# Antibody Fv swaps against a Streptosporangium acyl carrier protein

The target was the acyl carrier protein from Streptosporangium (its residues carry no prefix): MELNERVTETVIRLLADVLPGGMDLTPQSSLREHGLDSISAVRVWFELQREFSLDLPVEKLGECANPAQLAACVIEELDGAPEGGPHGEPREGHSQPT

The starting Fv (heavy chain H: and light chain L:, each numbered sequentially) was: VH: QVQLQESGAELVRPGASVKLSCKASGYTSAFSTMNWVKQRPGQGLEWIGNINPETGIINYNQKFKDKATLTVDKSSNTAYIQLSSPTSEDSAVYYCTRDEQVHTYWGQGTTLTVSA VL: DIQLTQSPALMSASPGEKVTMTCSASSSVVDVYWYQQKPRSSPKPWIYLTSKLESGVPARFSGSGSGTSYSLTISSMEAEDAATYYCQQHYKGTSTFGGGTKLELK

Computed backbone of the complex, before any changes:
């Protein structure tokens, strides 16, 4: 049960690194009122993809108003990610990240 | 797609009031910003500043903080740049741009000429 | 303020040549963005997030780099690639452009 807390803490840490005066963030803090711009938001989105080894839909970026919503997007993708026992990383023509 | 409609070319005397506009249309996201960029003839690009149309939060390049004032009119989706005490150094093309998720959209530019 | 220095300021290349130009930051940045500008035209977004090509940009273009050192590469010069290229960075709400590299067809 630490996954939700870890994701939320990671989201807040990444946001604090890109926001002017990012020390005040809570999971419910308004990202717009804290000065998040689209470039910084996209950066955080790609960092989350690397941190959690996910392919997050960029279209959902504009739907997230606070850190809790961004964390929920990450958790939703973790729940939907392929799980597959020993084959871990299926390689079957899944080759075109762009 | 975002579309940007800039105001037309202007010719003004030094010190005259100058306010350029940029109307945005099309889908916009919660974090998009309007930016202004200056380019003098034969020279490079200078970022002036940006404004978030929803929150009114503004960031300036320090070089332009005493020269430019950025505002928005939310009801018309229009961003403005006002230049204080224009001189010939302010003669340039002024571009508005909009950052929207991973993409930046550019207007066609407004030419300002400041001449005696 | 983070300053971006582009090198060289002016270069030329024959069709088919490999072209590389650089964008150096005065301190570490996260990503750079590249723009192509032809005379009497507005700049066109070309490469975003250091390495991702904008829609319609030919595959012969690539971008790379990290920290303070970034580059734009054309694997095989074509006549239509002659233009001025600018890099840009964003950091905590503000932005700066490099001075540009003018690429001419030799």

All structures and outcomes here were predicted computationally, and none was verified by experiment.

## Round 1: H:A30E

H:Ala30 in CDR-H1 only grazed the target's Arg32. With glutamate there, the design came out level in the prediction, and the starting Fv remained the incumbent. H:Glu30 merely brushed Gly62, so it was probably too peripheral for its charge to count.

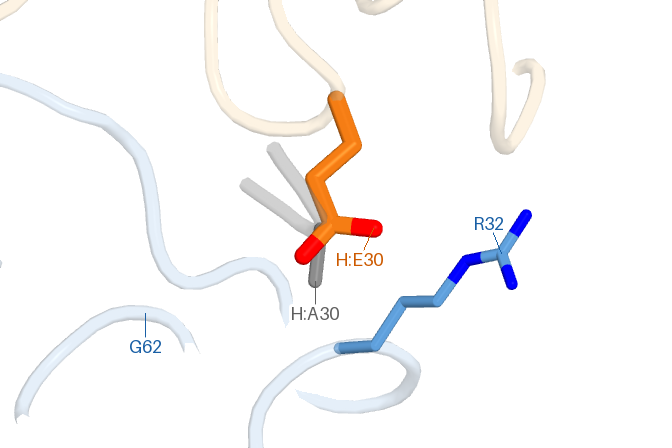
H:A30E with Arg32 and Gly62, showing the old side chain in gray, the new one in orange and target residues in blue. These views use one predicted model apiece and draw its polar contacts as dashes; the text goes by what most predictions agree on, which may be fewer bonds.

## Round 2: H:D99L/L:D31Y/L:K92W

H:Asp99 in CDR-H3 had a backbone hydrogen bond with Ser38 and rested on Ile39. L:Asp31 in CDR-L1 formed a salt bridge with Arg43, and L:Lys92 in CDR-L3 lay against Vu200bal18. Together the swaps were predicted to weaken binding and were dropped.

The pose shifted. H:Leu99 kept its partners and added Val42, L:Tyr31 met Val42 and Phe46, and L:Trp92 only skimmed the surface. The added nonpolar contact may not have paid for the lost salt bridge, though no swap could be blamed individually.

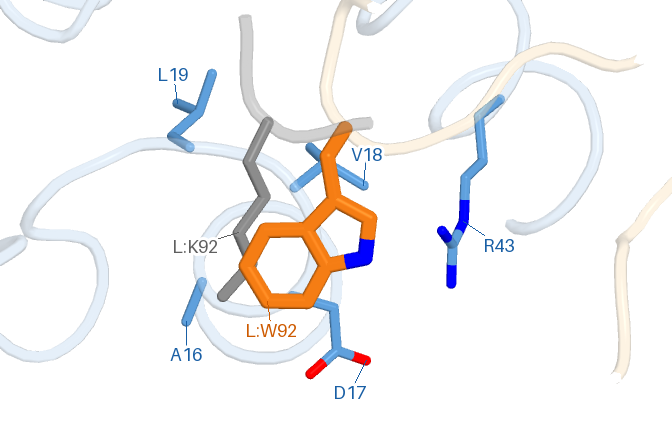
L:K92W with target residues Ala16, Asp17, Val18, Leu19 and Arg43.

## Round 3: H:I57T

H:Ile57 in CDR-H2 leaned on Glu33. The threonine variant came out behind in the prediction, so isoleucine stayed. H:Thr57 found no lasting partner, and H:Phe31 stopped packing against Ser38. The smaller, more polar side chain may have supported this edge of the interface less well.

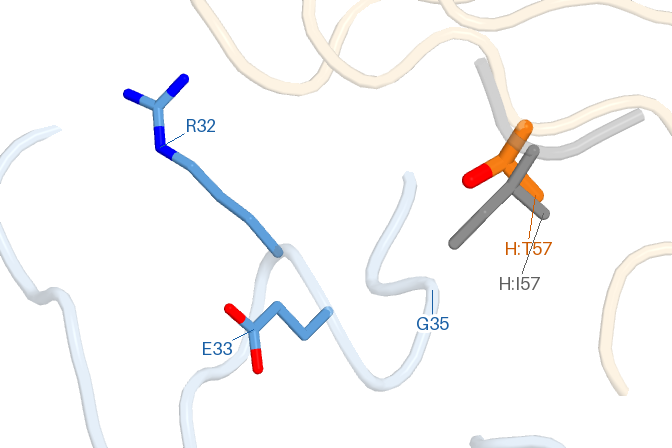
H:I57T with target residues Arg32, Glu33 and Gly35.

## Round 4: L:V30D

L:Val30 in CDR-L1 sat against Arg43. Aspartate was predicted to strengthen binding, and this design became the incumbent. L:Asp30 kept the packing and added a salt bridge to Arg43. Pairing a carboxylate with that positive side chain likely outweighed the loss of H:Phe31's packing on Ser38 and L:His90's backbone hydrogen bond with Arg43.

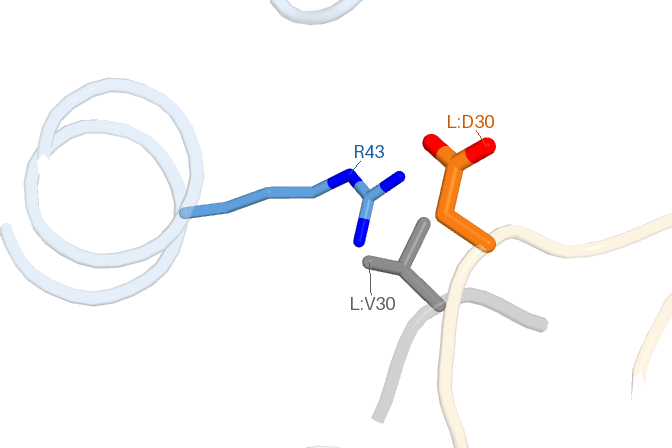
L:V30D with the target's Arg43.

## Round 5: H:E54D/H:Q101W/L:K92R

In the incumbent, H:Glu54 in CDR-H2 had no stable contact. H:Gln101 in CDR-H3 lightly touched Ser38, Val42, Val58 and Glu59, and L:Lys92 rested on Leu19 and Pro20. The variant was expected to be a stronger binder, and all three swaps were carried forward.

H:Asp54 formed a salt bridge with Arg32. H:Trp101 made a backbone hydrogen bond with Ser38 and spread over Ala41, Val42, Val58, Glu59, Leu61 and Gly62, a mostly nonpolar patch suited to a broad ring. L:Arg92 donated hydrogen bonds to the backbone of Ala16 and Leu19. Each was a plausible contributor, but this round could not separate them.

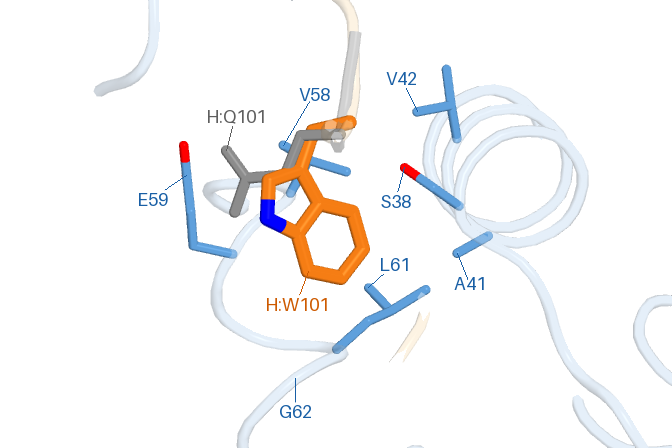
H:Q101W with target residues Ser38, Ala41, Val42, Val58, Glu59, Leu61 and Gly62.

## Round 6: L:D31Q/L:K52S/L:G93H

L:Asp31 was paired with Arg43, L:Lys52 in CDR-L2 lay on Phe46, and L:Gly93 in CDR-L3 hardly reached Val18, Pro20 and Asp37. The prediction put this combination behind the incumbent, and it was set aside.

In a shifted pose, L:Gln31 contacted Phe46 instead of Arg43, while L:Ser52 and L:Leu49 came away from Phe46. L:His93 hydrogen-bonded to the Val18 backbone and touched Leu19 and Pro20. As in round 2, losing the L:Asp31 salt bridge was a reasonable suspect, though not an isolated one.

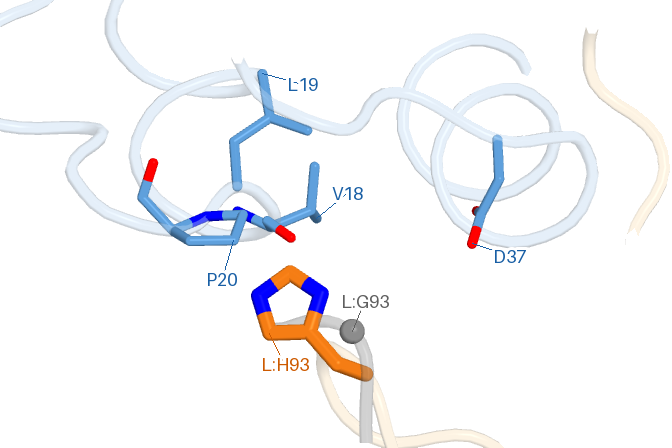
L:G93H with target residues Val18, Leu19, Pro20 and Asp37.

## Round 7: L:S95T

L:Ser95 in CDR-L3 made no consistent contact with the target. The threonine design came out ahead in the prediction and took over as incumbent. L:Thr95 had no regular partner either, but L:His90 gained packing on Asp37, and L:Arg92 on Val18 and Pro20. The branched side chain may have helped indirectly by settling the loop.

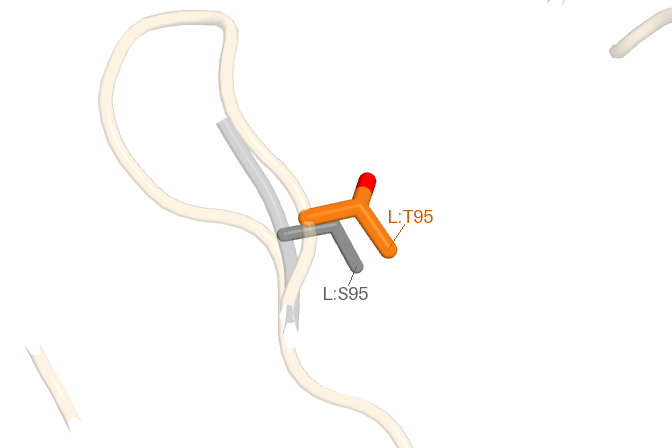
L:S95T, with no target residue near enough to be drawn.

## Round 8: H:F31S/H:W101S/H:V102I

H:Phe31 in CDR-H1 nestled among Leu31, Arg32, Leu36, Asp37 and Gly62, with a main-chain hydrogen bond to Ser38. H:Trp101 covered its nonpolar patch, and neighbouring H:Val102 touched Val42. This variant was expected to be a much weaker binder and was discarded.

The pose moved and both serines scarcely reached the target, while H:Ile102 still met Val42. Stripping out both aromatic rings probably removed too much buried surface, although the cost of each swap was unresolved.

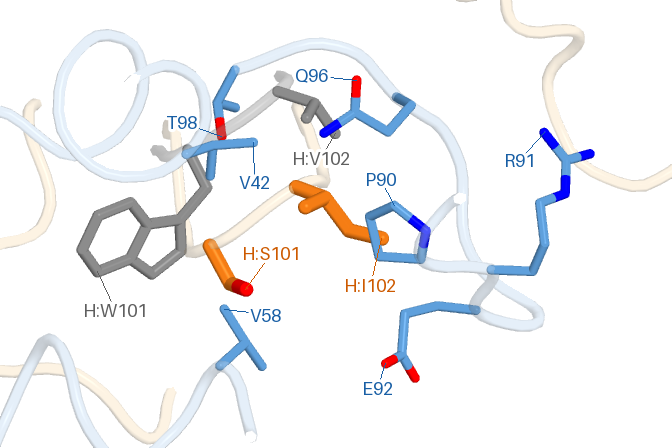
H:W101S/H:V102I with target residues including Val42 and Val58.

## Round 9: H:D99E

H:Asp99 rested against Ile39. Lengthening it to glutamate left predicted binding about the same, and the incumbent stood. H:Glu99 kept Ile39 and added a backbone hydrogen bond with Ser38, suggesting that either acid fitted and the extra bond was worth little.

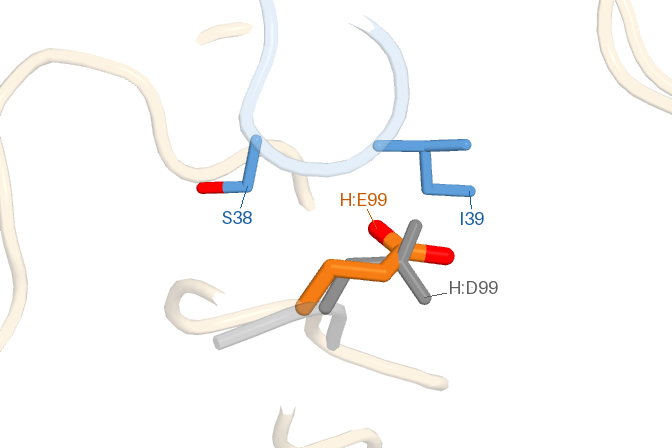
H:D99E with target residues Ser38 and Ile39.

## Round 10: L:H90R

L:His90 in CDR-L3 hydrogen-bonded to Asp37 and packed against both Asp37 and Ile39. Arginine came out far behind in the prediction, so histidine was kept.

L:Arg90 retained only Ile39. The pose shifted, and L:Arg92 lost its hold on Ala16, Asp17 and Val18. A positive charge near an aspartate might look attractive, but this site apparently depended on the compact ring's fit and hydrogen-bond geometry.

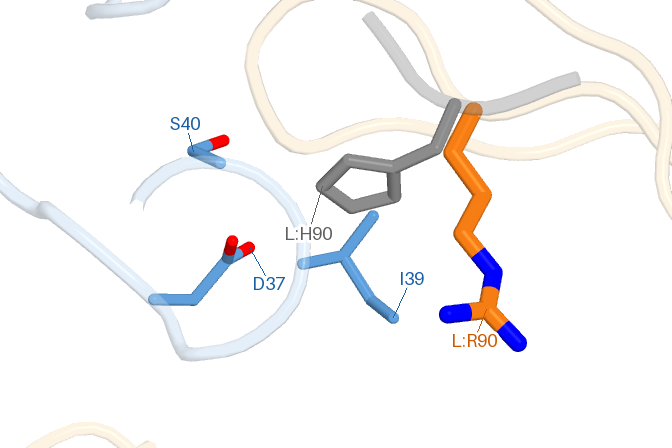
L:H90R with target residues Asp37, Ile39 and Ser40.

## Round 11: H:W101Q

H:Trp101 covered Ala41, Val42, Val58, Leu61 and Gly62 and had a backbone hydrogen bond with Ser38. Restoring glutamine made little difference to predicted binding, and tryptophan stayed in the incumbent.

H:Gln101 made only glancing contacts, but H:Phe31 and H:Asp99 picked up backbone hydrogen bonds with Ser38, and L:Leu49 reached Arg43. These may have compensated. Tryptophan thus looked dispensable, which turned suspicion for round 8 toward the loss of H:Phe31.

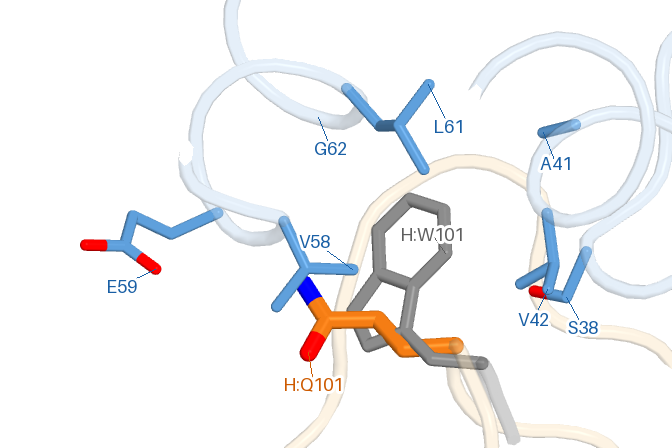
H:W101Q with target residues Ser38, Ala41, Val42, Val58, Glu59, Leu61 and Gly62.

## Round 12: H:T55S/H:V102L/L:E54Q

H:Thr55 in CDR-H2 touched Arg32, H:Val102 touched Val42, and L:Glu54 in CDR-L2 had no persistent partner. The set was predicted to strengthen binding and gave the new incumbent.

H:Ser55 and H:Leu102 kept the same partners, and L:Gln54 still had none. H:Asp54 gained a backbone hydrogen bond with Arg32, which may have helped. Some packing was lost too, including the H:Ile57 contact with Glu33 that had seemed useful in round 3, so the contacts did not clearly explain the gain.

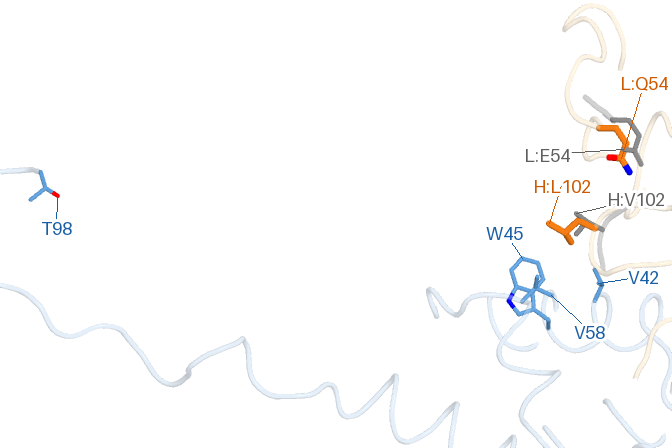
H:V102L/L:E54Q with target residues Val42, Trp45, Val58 and Thr98.

## Round 13: L:R92K

L:Arg92 hydrogen-bonded to the backbone of Ala16, Asp17 and Leu19 and lay along Val18, Leu19 and Pro20. Lysine roughly tied with it in the prediction, leaving the incumbent unchanged. L:Lys92 preserved the packing without those hydrogen bonds, so a long, positively charged side chain seemed sufficient.

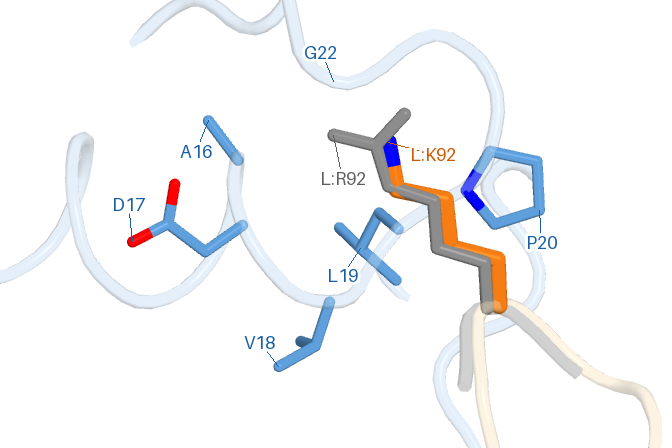
L:R92K with target residues Ala16 through Pro20 and Gly22.

## Round 14: H:S55L/H:L102P/L:D30L

H:Ser55 sat against Arg32, H:Leu102 against Val42, and L:Asp30 against Arg43. These swaps were predicted to weaken binding greatly, and none was kept.

H:Leu55 still touched Arg32, but H:Asp54 lost its backbone hydrogen bond there. H:Pro102 met Val58 instead of Val42, and the contacts of H:Trp101 rearranged. L:Leu30 touched Asp17 and Arg43, with a backbone hydrogen bond to the latter. Proline may have distorted CDR-H3, and removing an acid beside Arg43 may have added to the cost.

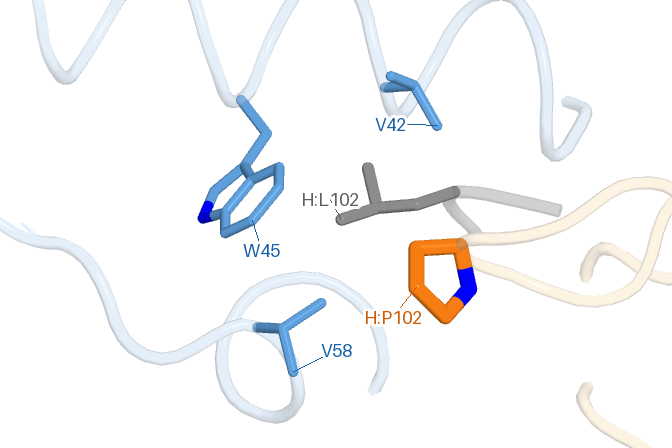
H:L102P with target residues Val42, Trp45 and Val58.

## Round 15: H:L102K/L:Q54E/L:R92K

H:Leu102 contacted Val42, L:Gln54 had no firm contact, and L:Arg92 engaged the stretch from Ala16 to Pro20. The variant was expected to bind about as well as the incumbent, which was retained.

H:Lys102 still packed against Val42, presumably through the hydrocarbon part of its side chain. L:Glu54 found no partner, and L:Lys92 kept Leu19 and Pro20.

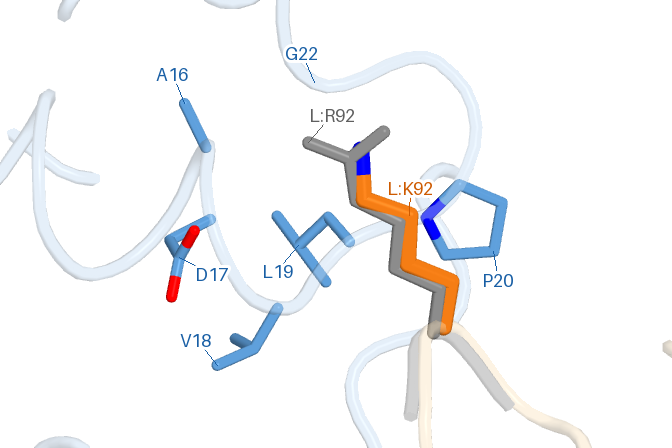
L:R92K beside the target's Ala16, Asp17, Val18, Leu19, Pro20 and Gly22.

## The final design

The best design was the one from round 12, which came out far ahead of the start in the prediction and had a confidently modelled interface. It carried H:E54D/H:T55S/H:Q101W/H:V102L and L:V30D/L:E54Q/L:K92R/L:S95T.

Its sequence was: VH: QVQLQESGAELVRPGASVKLSCKASGYTSAFSTMNWVKQRPGQGLEWIGNINPDSGIINYNQKFKDKATLTVDKSSNTAYIQLSSPTSEDSAVYYCTRDEWLHTYWGQGTTLTVSA VL: DIQLTQSPALMSASPGEKVTMTCSASSSVDDVYWYQQKPRSSPKPWIYLTSKLQSGVPARFSGSGSGTSYSLTISSMEAEDAATYYCQQHYRGTTTFGGGTKLELK

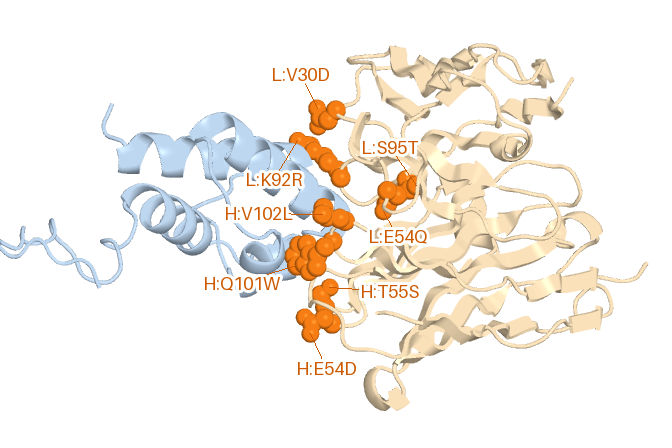
The whole final complex, with the target in pale blue, the binder in pale orange and side chains that differ from the start as orange spheres.

## What this target wants from a binder

Around the target's Leu36 to Ile39, the predictions favored rings: L:His90 against Asp37 and Ile39 and, on less direct evidence, H:Phe31. They also favored acids facing the target's arginines, with L:Asp30 and L:Asp31 near Arg43 and H:Asp54 at Arg32. Of these acids only L:Asp30 was tested alone, and in the final model it was L:Asp31 that held the Arg43 salt bridge.

A long basic residue, L:Arg92 or L:Lys92, suited Val18 to Pro20. H:Leu102 supplied hydrocarbon against Val42, which lysine also seemed able to do. H:Trp101 covered much surface, yet glutamine did about as well. L:Thr95 was preferred to serine and H:Ile57 to threonine, although neither contacted the target steadily in the final model.

The predictions argued most directly against replacing L:His90 with arginine. They also disfavored combinations that removed the acids near Arg43, shrank H:Phe31 and H:Trp101 to serine, or replaced H:Leu102 with proline.